Design review of a nanobody against a bacterial GIY-YIG domain-containing protein

The site on this bacterial GIY-YIG domain-containing protein posed a mixed chemical problem. Nonpolar side chains from strands and helices lay alongside a glutamate and an arginine, so a binder had to cover a greasy surface while accommodating charges of both signs. All structures and binding outcomes described here were computed, not measured.

The target sequence was: MTCFVYVLGSAGKARYLTYVGWTLDVERRLAQHNNGSGARSTRGRNWILLHVEQYATRQEAMSREWHLKRDRAFRKSLVRRATAAANISAPHSGTDC

The starting nanobody was: QVQLVESGGGLVQAGGSLRLSCAASGRTSGIITMGWFRQAPGKEREFVAAILLYSSSTYYADSVKGRFTISRDNAKNTVYLQMNSLKPEDTAVYYCAATLLEIIPKRPEEVDYWGQGTQVTVSS

Computed backbone of the complex, before any changes:
Amino acid sequence: MTCFVYVLGSAGKARYLTYVGWTLDVERRLAQHNNGSGARSTRGRNWILLHVEQYATRQEAMSREWHLKRDRAFRKSLVRRATAAANISAPHSGTDC
Amino acid sequence: QVQLVESGGGLVQAGGSLRLSCAASGRTSGIITMGWFRQAPGKEREFVAAILLYSSSTYYADSVKGRFTISRDNAKNTVYLQMNSLKPEDTAVYYCAATLLEIIPKRPEEVDYWGQGTQVTVSS
Repeated sequence: MTCFVYVLGSAGKARYLTYVGWTLDVERRLAQHNNGSGARSTRGRNWILLHVEQYATRQEAMSREWHLKRDRAFRKSLVRRATAAANISAPHSGTDC
Repeated sequence: QVQLVESGGGLVQAGGSLRLSCAASGRTSGIITMGWFRQAPGKEREFVAAILLYSSSTYYADSVKGRFTISRDNAKNTVYLQMNSLKPEDTAVYYCAATLLEIIPKRPEEVDYWGQGTQVTVSS
């Protein structure tokens, strides 16, 4: 069995948000968060994957998830990198439309 | 530690095709994006294509759109670049790239791991 711990990021008008979770299937779970069927706190926003870790057991993944939720410095470092990449990749607020 | 190994480079006539492969090995579970850059002599390394491993979304530089296709295997540890309708200006060293974030790495500084590169030469 393969378990994953992940951190999502979402740029917003006021604040950059993060979400920490664990799953058996990252691809499906990411899609759920982005289509509004993930978690209540993730609805209405676009999410990108900032970080993934793999564990052999649910127990390990759940333990790591707990620590990541409390590790503000690590999550802040992920946000800094994501924000820097977004500034470089696109000022696509000018509507890629 | 992640190692990226490219293959499939070579010499081809204009209008021809090549398929590049990049195999990731080592601790690959943290890789989220894989892609390709290229560097022609005297030029900066430039973005070519990327695939987001956990959404399967693909992205291309304008200069290759419609001619190149990036894809991946089911295990998410190998990516391919199918290059069709090759032109002399496609001549470059092609580098496999991987990131630990779900980004399109437009600048080399955004890449976490590089391959050693494979030469593609398109002759007229």

Residues are numbered sequentially along each chain, not by an antibody scheme. At the start, binder I32, Y54 and E102 gathered around target L49, and binder L101 lay against target L50, R81 and A82. Binder framework residues R72 and K76 formed salt bridges with target E27, as binder D112 did with target R81. Each candidate was made from the incumbent, the best design up to that point.

The first candidate carried L to M at position 52, and its predicted affinity was raised relative to the start. Neither side chain at this CDR2 position held a steady contact with the target, so the contacts did not explain the gain. The candidate became the incumbent.

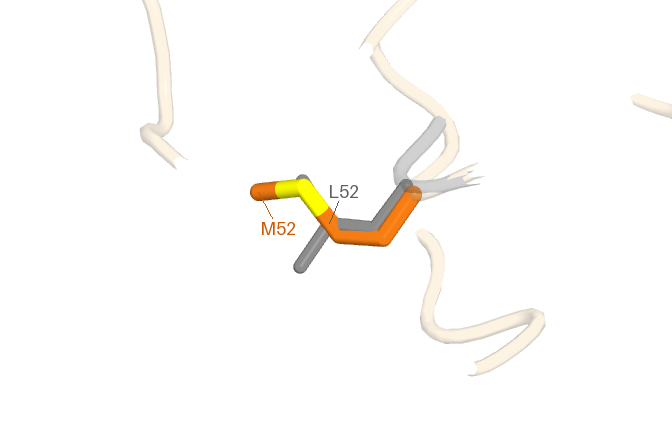
L to M at position 52, with the old side chain gray and the new one orange; target residues, blue in close-ups, are too distant to appear here. These views use one predicted model apiece and draw its polar contacts as dashes; the text goes by what most predictions agree on, which may be fewer bonds.

Next, G to N at position 30, L to W at 53 and T to I at 99 were examined, and modelled binding was greatly diminished. Binder N30 grazed target V52 as the glycine had, and binder I99 just reached target R81. Target E27 lost its faint contact with binder position 53 and its salt bridge with binder K76. The bulky tryptophan may have disturbed CDR2, but no swap was isolated. The incumbent stood.

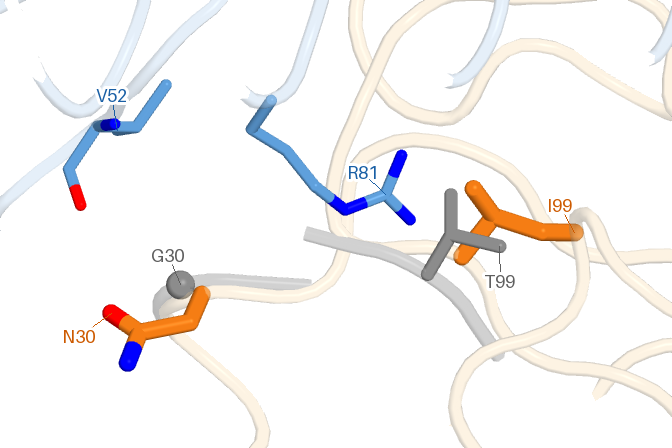
G to N at position 30 and T to I at 99, with target V52 and R81.

Once Y to M at position 54, S to G at 56 and E to N at 102 were introduced, the nanobody became a far weaker predicted binder and was set aside. The pose shifted, with binder M54 against target F4 and V52 instead of V26 and L49, and the backbone of binder N102 paired with target L50 instead of L49. Target E27 lost a hydrogen bond from binder S56 and the salt bridges from R72 and K76, while binder I32 left target L49. New hydrogen bonds to target Q54 and H51 apparently could not compensate.

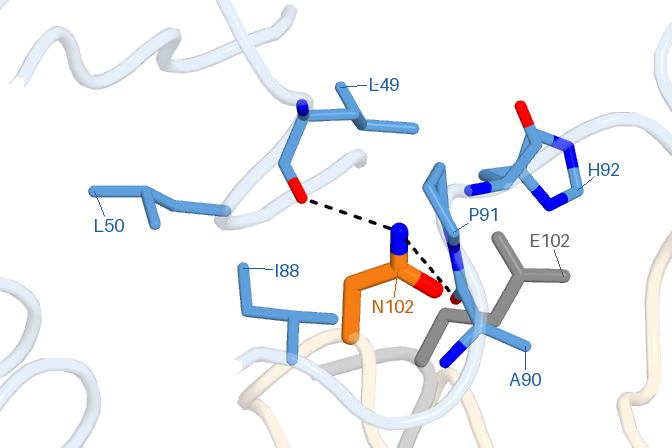
E to N at position 102, with the old binder laid onto the new pose, near target L49, L50 and I88.

With L to T at position 53, S to G at 56 and E to G at 110, predicted affinity fell far below the incumbent's. Target E27 again lost its bonds to binder S56, R72 and K76. Binder E110 had made a backbone hydrogen bond to target R81 and contacted I88 and S89, whereas glycine only brushed I88. Lost polar contacts and more flexible loops were both plausible causes, and none of these swaps was kept.

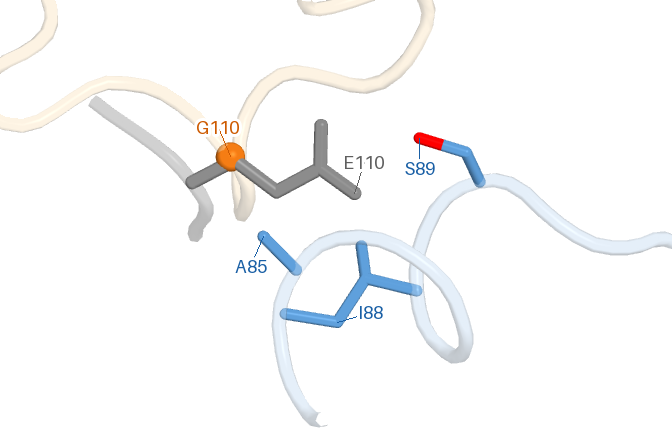
E to G at position 110, with target A85, I88 and S89.

G to S at position 30 was examined alone, and computed binding was essentially unaffected. Serine, like glycine, only skimmed target V52, and the incumbent stayed.

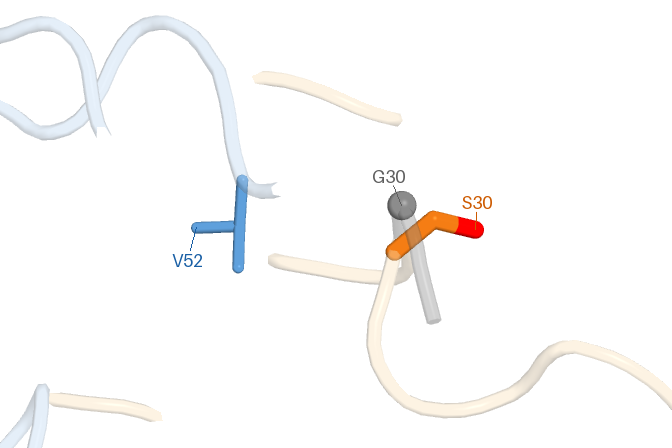
G to S at position 30, with target V52.

Once Y to S at position 54 was introduced, the design was predicted to bind far more weakly and was dropped. The tyrosine had rested on target V26 and L49, whereas the variant could not be placed reliably on the target. A small polar side chain probably could not cover that nonpolar patch as the ring had.

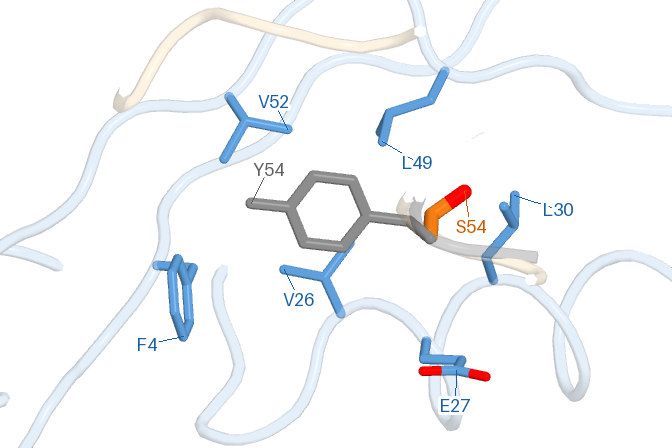
Y to S at position 54, laid onto the earlier pose, near target V26, L49 and V52.

The next candidate combined T to I at position 99 with E to D at 110, and its predicted affinity rose above the incumbent's. Binder I99 lightly touched target R81, where threonine had made no steady contact. The shorter binder D110 kept the backbone hydrogen bond to R81 but gave up target I88 and S89, suggesting that those contacts were dispensable. The contacts offered no clear reason for the gain, and neither swap could be credited alone. Both were carried forward.

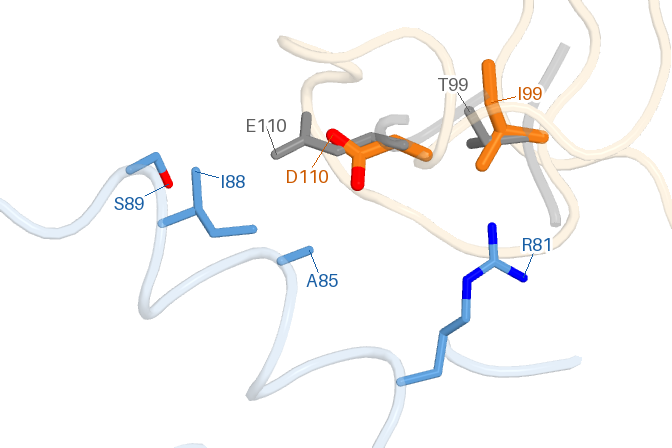
E to D at position 110 and T to I at 99, with target R81, A85, I88 and S89.

L to V at position 53, Y to F at 54 and E to S at 102 were examined together, and they sharply diminished modelled binding. Binder position 53 stayed off the target, and binder F54 kept the tyrosine's packing while adding target V52. Binder S102 retained the backbone pairing with target L49 but lost the glutamate's additional hydrogen bond to that backbone, perhaps for lack of reach. The salt bridges to target E27 and the bond from binder D110 to target R81 also disappeared. These polar losses seemed to outweigh the added packing, and the incumbent remained.

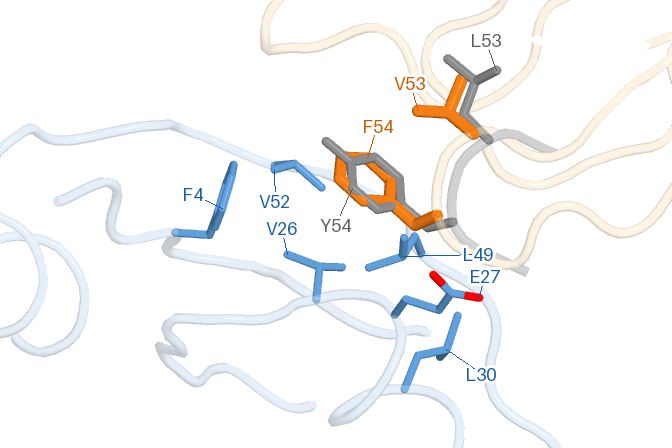
Y to F at position 54 and L to V at 53, near target V26, E27, L49 and V52.

With Y to N at position 54 in place, the nanobody became a much weaker predicted binder and was not kept. No trustworthy pose emerged. As with serine, the likely cost was removing a broad ring from target V26 and L49.

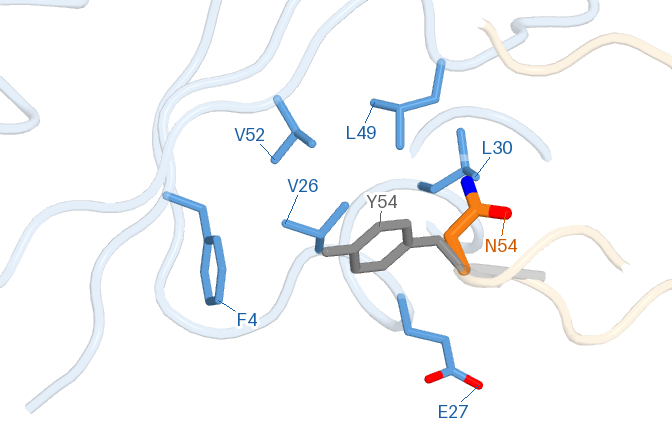
Y to N at position 54, laid onto the earlier pose, near target V26, L49 and V52.

For E to Y at position 102, predicted affinity was greatly lowered, and the incumbent held. The glutamate had lain against target I48 and L49 and hydrogen-bonded to the L49 backbone. The variant had no dependable pose, but a rigid ring might fit poorly so close to a strand edge.

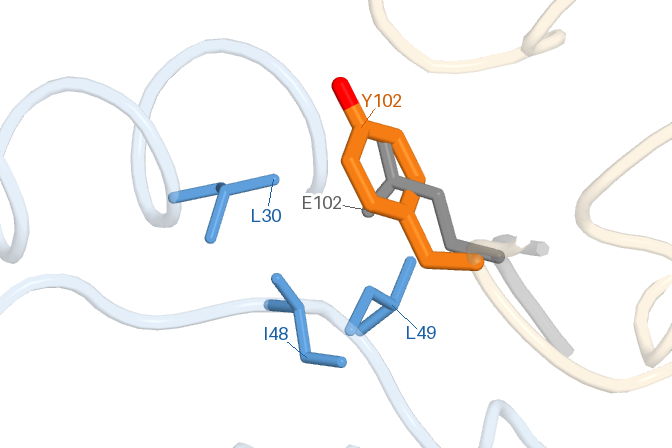
E to Y at position 102, with target L30, I48 and L49.

I to M at position 99, D to G at 110 and D to W at 112 were examined next, and computed binding was severely diminished. This candidate also could not be placed with confidence and was dropped. All of the replaced residues had contacted target R81. Tryptophan could not replace the charge of binder D112, a reasonable suspect, although that swap was not isolated.

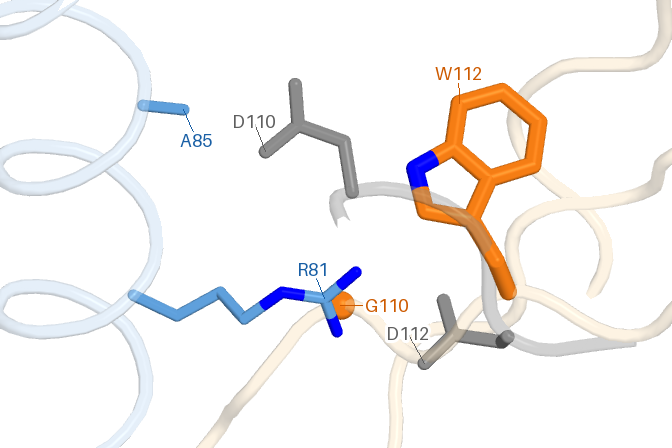
D to G at position 110 and D to W at 112, laid onto the earlier pose, with target R81 and A85.

Once R to Y at position 107 was introduced, predicted binding was neither tighter nor weaker. Either side chain leaned on target I88, suggesting that this contact did not need a charge. The incumbent kept its arginine.

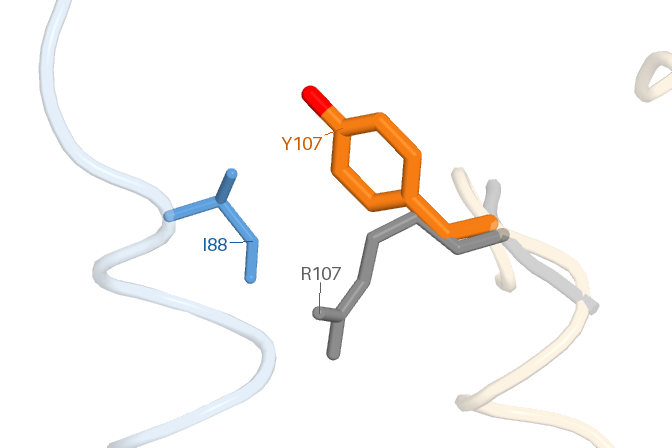
R to Y at position 107, with target I88.

Taken alone, G to N at position 30 left predicted affinity about level with the incumbent's, and it was not adopted. Asparagine brushed target E53 as well as V52. The salt bridge from binder K76 to target E27 vanished without evident cost, so it appeared expendable by itself.

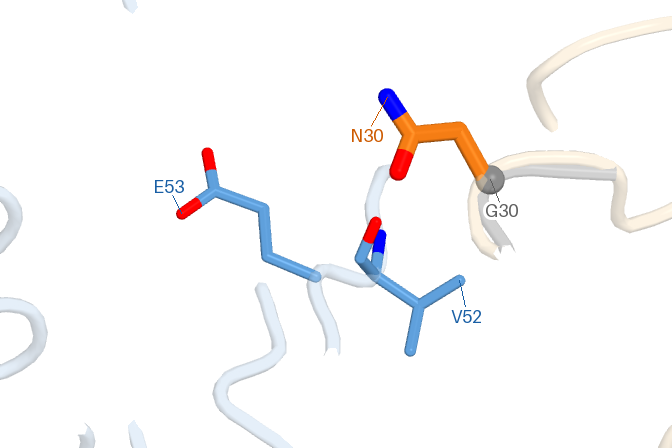
G to N at position 30, with target V52 and E53.

Y to Q at position 54 was examined with D to W at 110, and modelled binding dropped steeply, leaving the incumbent in place. There was no reliable pose from which to read contacts. Losing the ring against target V26 and L49 fitted the earlier polar swaps, though tryptophan might also have disturbed the backbone bond to target R81.

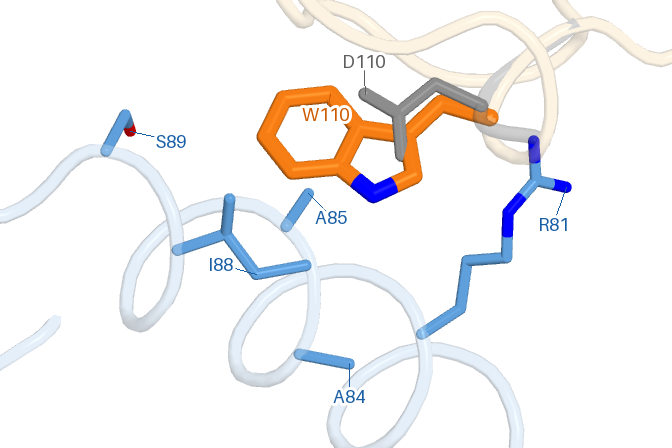
D to W at position 110, laid onto the earlier pose, near target R81, A85 and I88.

After S to V at position 29, the nanobody was predicted to bind about as tightly as before. Valine kept the serine's contact with target Q54 and added target F4, but the extra packing brought no evident benefit, and serine stayed.

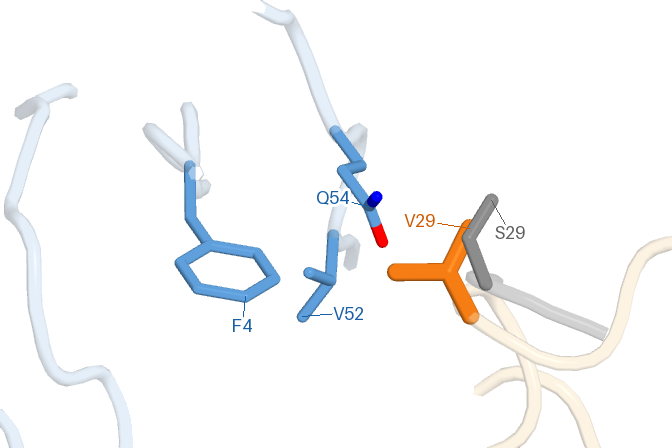
S to V at position 29, with target F4, V52 and Q54.

Another candidate carried G to N at position 30, Y to F at 54 and D to F at 110, and its predicted affinity was lowered. Binder N30 skimmed target H51, V52 and E53, and binder F54 again added target V52. Binder F110 kept the backbone bond to target R81 while settling against A84, A85 and I88. The bridge from binder K76 to target E27 was lost, but that had been harmless with N30 alone, so the contacts left the decline unexplained. The incumbent was retained.

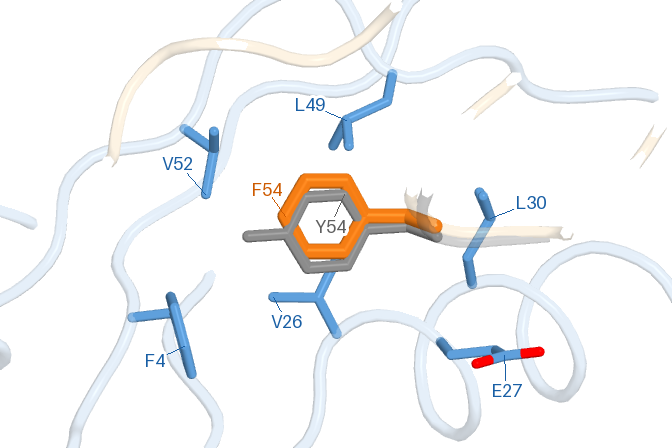
Y to F at position 54, near target V26, L49 and V52.

G to S at position 30, T to I at 33 and L to M at 101 were examined together, and predicted binding was enhanced. Binder M101 kept the leucine's contacts with target L50, R81 and A82 and also reached L78. Binder S30 still only grazed target V52, and position 33 made no steady contact before or after. Elsewhere, binder S29 gained a hydrogen bond to target Q54, and binder M52 came to rest on target L49. The longer, flexible M101 may have fitted better between strand and helix, but no swap could claim the gain, and S30 alone had earlier been neutral. All three were kept.

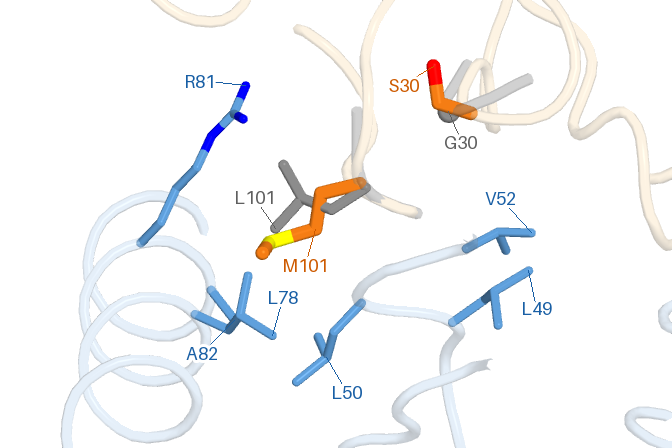
L to M at position 101 and G to S at 30, near target L50, V52, L78, R81 and A82.

That candidate was the best overall, with a confidently modelled interface and far better predicted binding than the start. It carried S30, I33, M52, I99, M101 and D110.

Its sequence was: QVQLVESGGGLVQAGGSLRLSCAASGRTSSIIIMGWFRQAPGKEREFVAAIMLYSSSTYYADSVKGRFTISRDNAKNTVYLQMNSLKPEDTAVYYCAAILMEIIPKRPEDVDYWGQGTQVTVSS

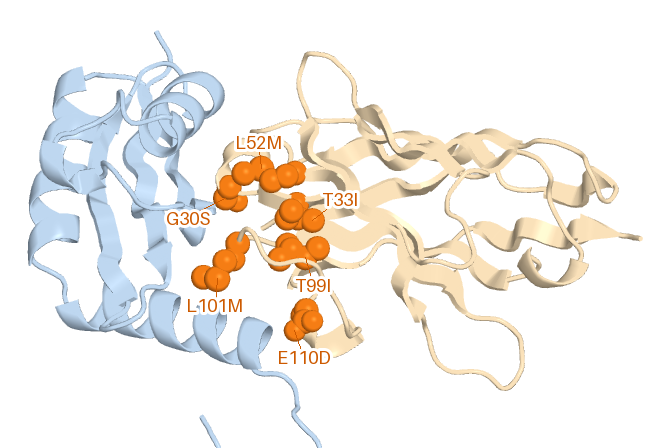
The final complex, with the target pale blue, the binder pale orange and side chains that differ from the start as orange spheres.

Overall, the predictions favored a binder centered on target L49, with tyrosine at binder position 54 covering target V26 and L49, glutamate at 102 bonding to the strand backbone, and nonpolar I32 and M52 alongside. Toward the helix bearing target R81, the favored design placed a flexible nonpolar side chain at binder 101, isoleucine at 103, a backbone hydrogen bond at 110 and an acid at 112. It met target E27 with binder R72 and K76, of which the K76 bridge could be spared. Binder positions 29, 30 and 107 tolerated the single swaps tried. The predictions disfavored small polar residues at 54, tyrosine at 102, and combinations that put glycine at 56 or 110 or stripped target E27 or R81 of their polar partners. Extra nonpolar contact alone was no assurance of better predicted binding.